The target was an SGNH/GDSL hydrolase family protein from an unclassified Sphingomonas, possibly just one domain of it.

Target sequence: MVVAYGDSITDASSCAEDAPVQCRWGDVLGRRFAQAAMPHVVVTQAIGGNRLLNRGRGPSALERFDRDVLAVPGVSHVLLLEGVNDLAGIGPDNPIGAEDLIAGYRQIVARAREHHLKIFISPILPWKNSSRHTAEREEVRLAVNNWIRTSGAFDAVIEFDRVVADPADPSQIAARYNTGDSLHPNADGKIAMANAIDLGLFRDAPRHTYQANMTGCEKSATSPTNAHISSTRGRVSPRRH

Starting minibinder sequence: DYELEVSLYAIPDMPDKLLQTTAIHYIDDNGNEQVKFYFAEVPKDKAEEIKQETYNAMAEKLRQ

Structure prediction before any mutation:
Amino acid sequence: MVVAYGDSITDASSCAEDAPVQCRWGDVLGRRFAQAAMPHVVVTQAIGGNRLLNRGRGPSALERFDRDVLAVPGVSHVLLLEGVNDLAGIGPDNPIGAEDLIAGYRQIVARAREHHLKIFISPILPWKNSSRHTAEREEVRLAVNNWIRTSGAFDAVIEFDRVVADPADPSQIAARYNTGDSLHPNADGKIAMANAIDLGLFRDAPRHTYQANMTGCEKSATSPTNAHISSTRGRVSPRRH
Amino acid sequence: DYELEVSLYAIPDMPDKLLQTTAIHYIDDNGNEQVKFYFAEVPKDKAEEIKQETYNAMAEKLRQ
């Protein structure tokens, strides 16, 4: 199972009149798997208005990861596209910056790797001219996207942002892919996003290092990098009076 | 009331640091479930001490 994990851009059902009924980019990816005779099925786990860090609409991506990703039977890969609604929520009541989003993405990676999942990410899509876009929020997007590309934290980066970007101004969605709100890709945009995914990312890569080191001998496995180490938890009640 | 959890995670590309996550679960005045996350990168050799100190400090703040 491959989980398409995200917000309204992943969940949005708006299609052009002549597009397939199921035009989410995860649905298109699923059809690409079938056409390539690959055994993968795509499950879309997306909530319109969803945030990475805290509750926008529905539980945050961090809060719902166990329910919506880990509980999917036979899950092996997750493709994350989250963060634009966190940007749209930046303000005095929610003073998050790029470092907060980066730490949230690291938490998703840590949880995925604890459970031996491949974790792929898209950078946050262009959104200039959308109703909640500001220069300050755009600075956070650019810093996060630069970190996504340069950190080496993910098993792959799938550059959906570049796929749908206006070549004359990459901070905005190209007109041919824009639903008109400068935030949501249309059906052609979602198809273009799904078609940009390298299907080779989902094939079992040969473990060349293990094969070379394991010739004719079994060794006790060293634990892979353990993502979760420890927790302290408890209930806390406010003092009265 | 609050459910408070402070957790430590490995960071694969940063062997001398851990990711500390603070999660605060509560029910708001409208009866909706809420969670608030705070993040810090902490030195691996002090991480368990810092986790406990973070838990205790947050627990005291939430009691007020």

None of these binders was made or assayed, so every structure and binding effect below is a prediction.

Round 1 mutated F to Y at position 37, in the binder's third strand. The starting design, which served as the template, had no dependable placement on the target, so F37 had no known partners. Predicted interaction with the target was essentially unaffected. The added hydroxyl left the binder unplaced, and the template stayed.

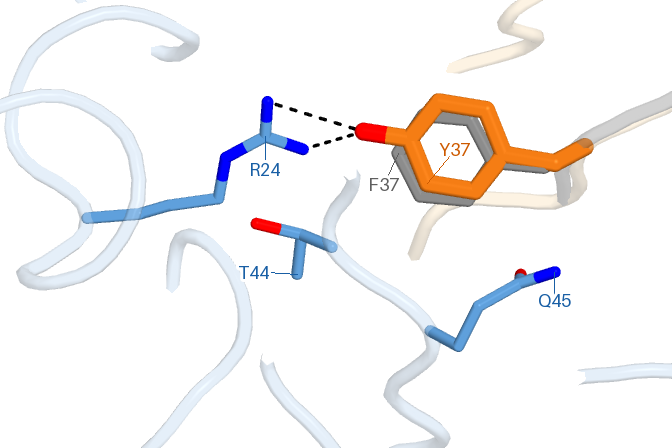
F to Y at position 37 near target R24, T44 and Q45, with the old side chain gray, the new one orange and target residues blue. Throughout, dashed lines are the polar contacts of just the one model drawn; the text goes by what most predictions agree on, which may be fewer bonds.

Round 2 changed L to S at position 4, V to G at 6 and L to Q at 8, all in the first strand, and E to L at 41, in the third. None had assignable contacts. Predicted binding seemed weaker than the template's. The variant also lacked a clear position. Removing three hydrophobic side chains and introducing a flexible glycine may have destabilized the first strand.

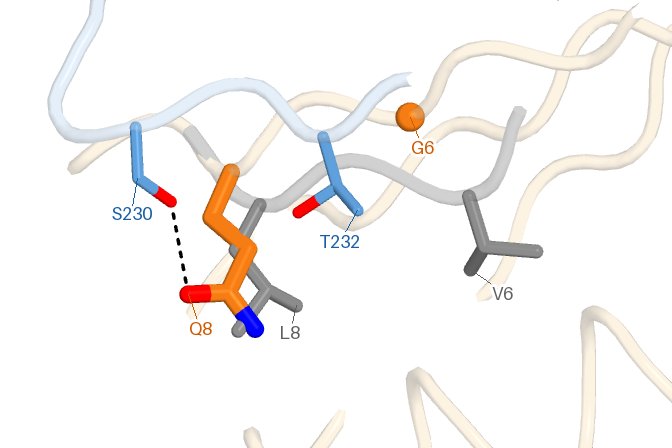
L to Q at position 8 and V to G at 6, with target S230 and T232.

Round 3 changed E to Y at position 3 and L to I at 4 in the first strand, L to V at 18 in the second, and E to M at 60 in the helix. Their partners were likewise unknown. So edited, the binder was expected to bind about as strongly as before. No reliable interface appeared, and the mutations were dropped.

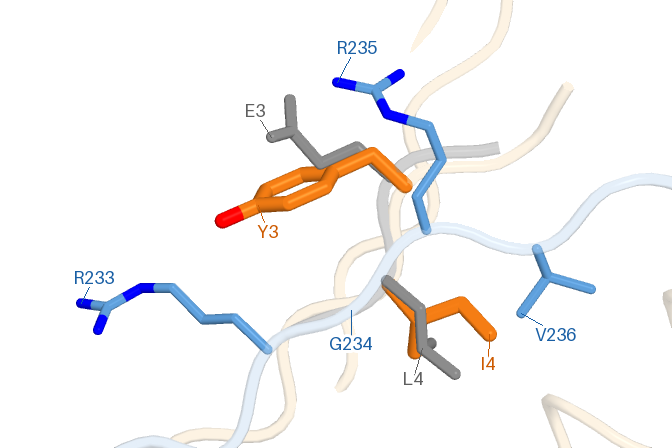
L to I at position 4 and E to Y at 3, with target R233 through V236.

Round 4 changed P to Y at position 12 in a loop, E to W at 33 in the third strand, and K to N at 51 and L to V at 62 in the helix, again without known contacts. The computed interaction was disfavoured. With the variant still unplaced, contacts offered no explanation.

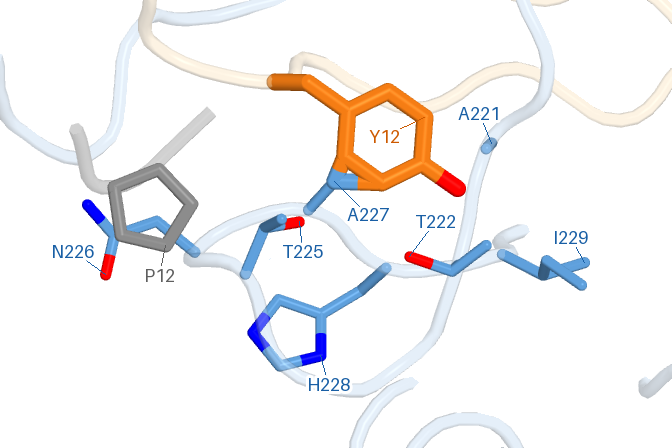
P to Y at position 12, with target residues including N226, A227 and H228.

Round 5 paired E to Y at position 3 with L to R at 4, first-strand neighbours with no established partners. Modelled binding strength fell below the template's, and no trustworthy pose emerged. Y3 had also been present in the neutral round 3, which cast some suspicion on the charge at position 4.

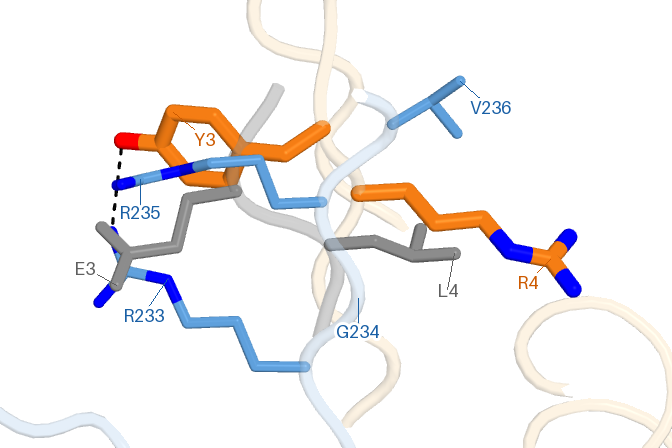
L to R at position 4 and E to Y at 3, with target R233 through V236.

Round 6 changed E to N at position 3 and I to W at 11, in the loop after the first strand. Neither had a defined contact. The variant was predicted to bind roughly as strongly as the template. Even with a large aromatic in the loop it found no settled site, and it was set aside.

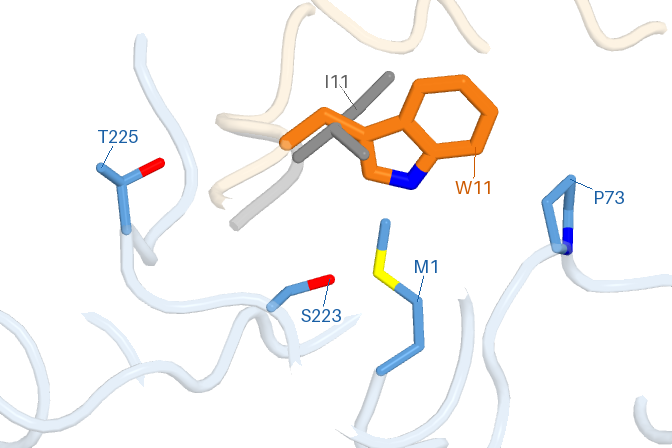
I to W at position 11, with target M1, P73, S223 and T225.

Round 7 changed L to E at position 4 and Y to F at 9 in the first strand, and E to F at 60 and R to H at 63 in the helix, all without known partners. Predicted interaction was less favourable. The pose remained uncertain, and no single mutation could be blamed.

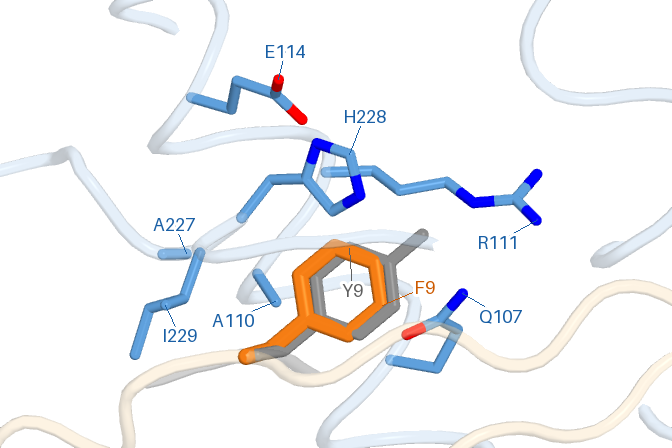
Y to F at position 9, with target residues including Q107, A110 and H228.

Round 8 made one mutation, L to S at position 4, where the leucine's contacts were undefined. Computed binding seemed weaker than the template's. The variant could not be placed either, but here the loss belonged to one position. Together with the S, R and E variants already tried, it suggested that this strand site preferred a hydrophobic side chain.

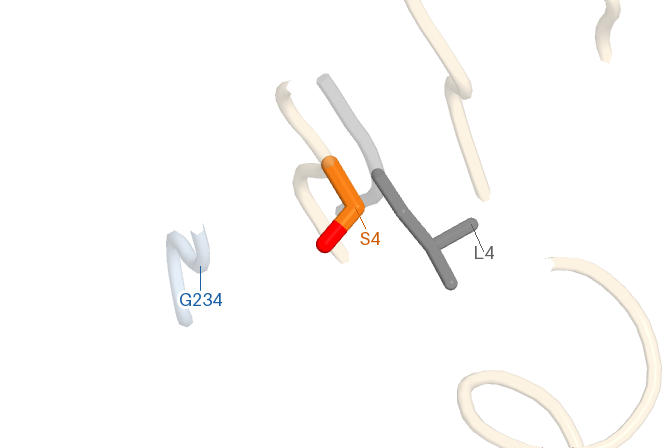
L to S at position 4, with target G234.

Round 9 changed L to F at position 4, I to T at 11 and M to E at 14 in the loop, and A to K at 59 in the helix. None had identifiable partners. This binder was expected to hold the target about as well as the template, which remained in place. No clear pose formed, although the result fitted position 4 accepting hydrophobic replacements.

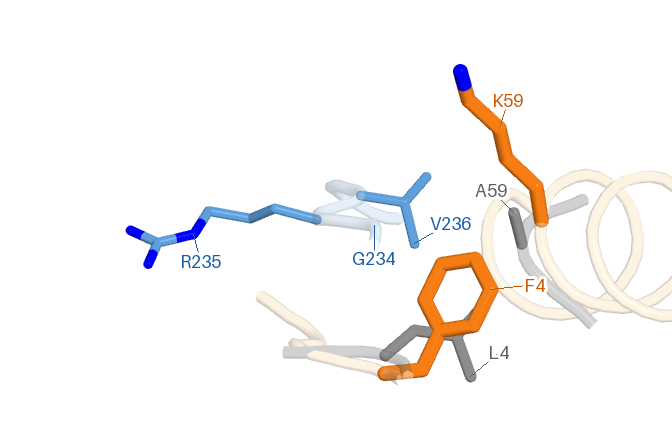
L to F at position 4 and A to K at 59, with target G234, R235 and V236.

Round 10 changed Y to A at position 2, E to D at 5 and L to I at 8 in the first strand, plus F to Y at 37. The old residues had no assignable contacts. Predicted interaction was favoured, and this variant became the template.

The binder now had a defined pose, its first strand paired with a strand near the target's C terminus. Binder A2 made backbone hydrogen bonds with target V236, and binder I8 did so with I229 and S230 while resting against I229. Binder D5 formed a salt bridge with target R233, whereas Y37 only grazed target T44 and Q45. Isoleucine suits strands, and aspartate complements arginine, so either may have helped. Y37 alone had done little in round 1, but the credit could not be divided further.

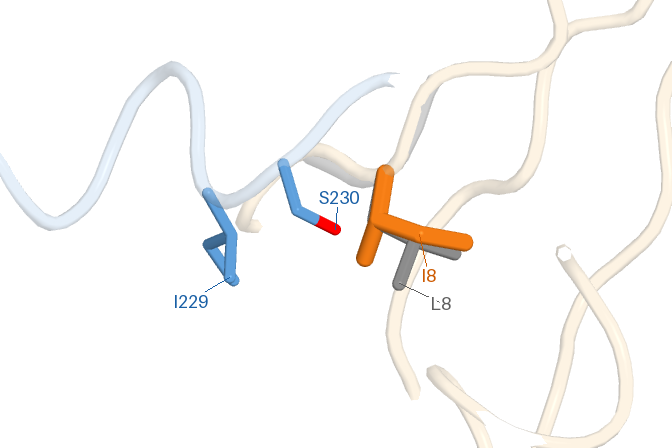
L to I at position 8, with target I229 and S230.

Round 11 mutated Y to K at position 9, at the end of the first strand, where the tyrosine lay against target A227 and H228. Predicted binding strength was lower than the template's. The binder lost its defined pose, probably because a flexible, charged lysine could not replace the ring's broad packing surface.

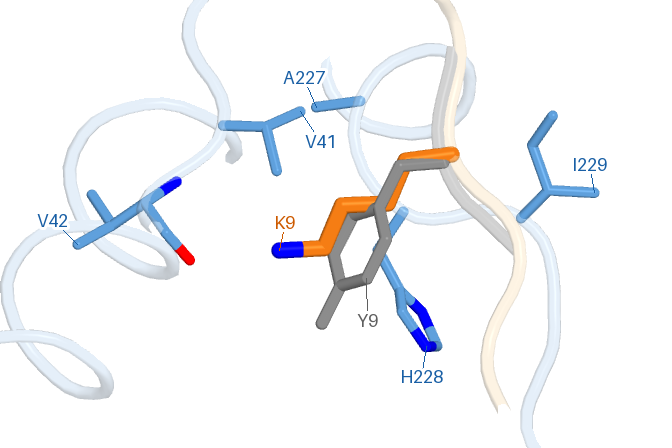
Y to K at position 9, with target residues including A227, H228 and I229.

Round 12 mutated I to M at position 11, a loop residue with no consistent hold on the target. The variant was expected to bind about as strongly as the template. The pose shifted and M11 leaned on target R106, but that contact brought no clear benefit, and the mutation was not kept.

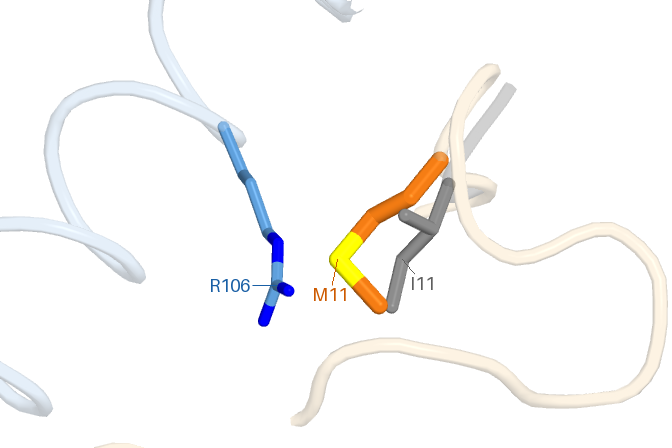
I to M at position 11, with target R106.

Round 13 combined I to M at position 11 with Y to K at 38, in the third strand. Neither old residue touched the target consistently. The modelled interaction was more favourable, and both mutations entered the template.

The pose shifted, and M11 lay against R106, V109 and A110 on a target helix. Binder Y9 gained contact with A110, while binder D13 gained a salt bridge to R106 and a hydrogen bond to W147. Since M11 alone had been neutral, K38 appeared to matter, at least in its company. Yet K38 made no lasting target contact, so its effect was presumably indirect.

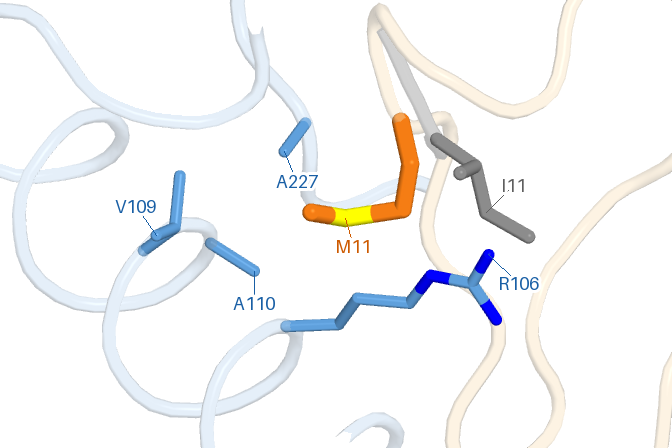
I to M at position 11, with target R106, V109, A110 and A227.

Round 14 changed I to K at position 8 and L to V at 62. Binder I8 paired with target I229 and S230 and packed against I229, while binder L62, in the helix, just brushed target V236 and P238. Predicted binding seemed far weaker than the template's. The defined pose disappeared. A charge in place of a hydrophobic strand contact was the likelier cause, but valine is also a poorer helix former, and the two were not separated.

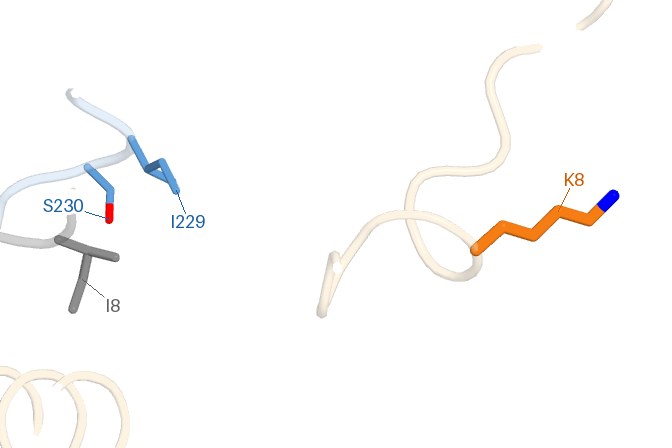
I to K at position 8, with target I229 and S230.

Round 15 mutated Y to W at position 9. The tyrosine hydrogen-bonded to target Q107 and packed against Q107, A110, A227 and H228. With this mutation the binder was predicted to bind far more strongly, and it became the template.

W9 kept all those contacts and also reached target R111. Binder S7 traded its hydrogen bond with target S231 for packing, and binder A10 and L19 settled against target A227 and Q107, respectively. The larger indole probably filled the space between the target's helix and loop more completely while still offering a hydrogen bond donor. This fitted the loss seen with lysine.

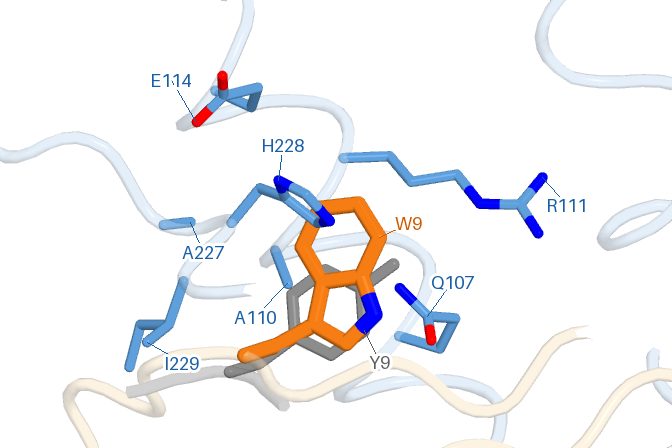
Y to W at position 9, with target residues including Q107, A110, R111, A227 and H228.

Round 16 changed A to Y at position 2, I to L at 8, M to A at 11 and Y to R at 37. Binder A2 and I8 paired with the target strand, with I8 also against I229, while M11 touched target R106 and Y37 touched target L62. Predicted interaction was essentially unaffected, so the template stood.

The backbone pairing survived, and Y2 added contact with target P238, but L8 no longer packed against I229. A11 still touched R106, and R37 kept target L62 while bringing a like charge near target R111. Binder L62 lost contact with target V236. Gains and losses may have cancelled.

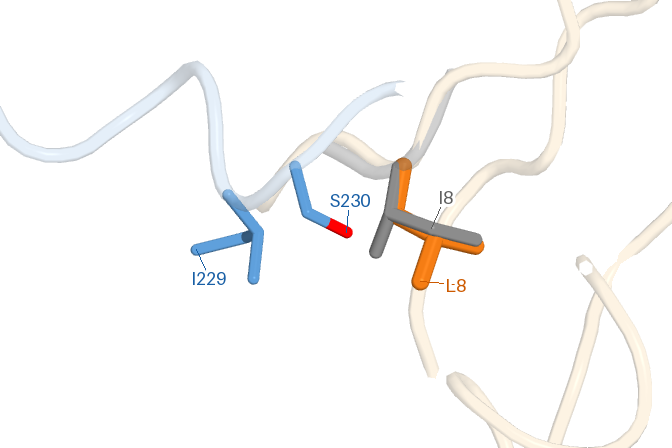
I to L at position 8, with target I229 and S230.

The best design was that of round 15, carrying A2, D5, I8, W9, M11, Y37 and K38. It had a confidently modelled interface and was predicted to bind far better than the start.

Final sequence: DAELDVSIWAMPDMPDKLLQTTAIHYIDDNGNEQVKYKFAEVPKDKAEEIKQETYNAMAEKLRQ

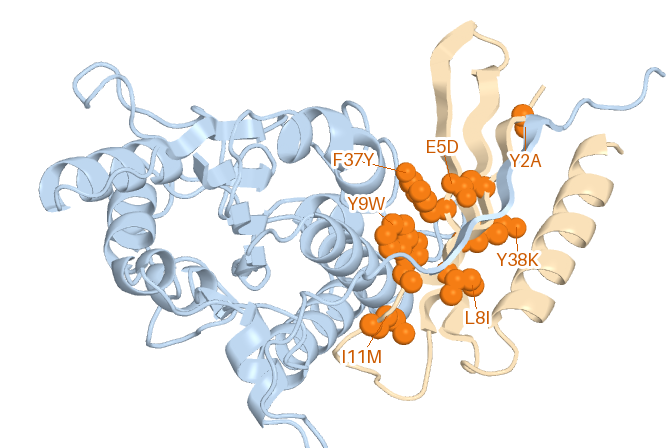
The whole final complex, with the target pale blue, the binder pale orange and side chains that differ from the start as orange spheres.

The predictions favoured a binder that paired its first strand with target I229 through V236, using backbone hydrogen bonds from positions 2, 4, 6 and 8. Hydrophobic side chains suited position 4, against V236, and position 8, beside I229, while an acidic residue at 5 complemented R233. The clearest preference was for a large aromatic at position 9, best of all tryptophan, bridging target Q107, A110 and R111 to A227 and H228.

Around that core, binder D13 and E41 formed salt bridges with target R106, binder F39 packed against target L53, A103 and G104, and the binder's helix lay along the target strand, with E60 pairing with R239. These contacts were modelled but not tested individually. Positions 2, 11 and 37 appeared more tolerant, and K38 was worth retaining alongside M11. The predictions argued against lysine at 9, against polar or charged residues at 4 and, less certainly because other mutations accompanied them, against lysine or glutamine at 8 and glycine at 6.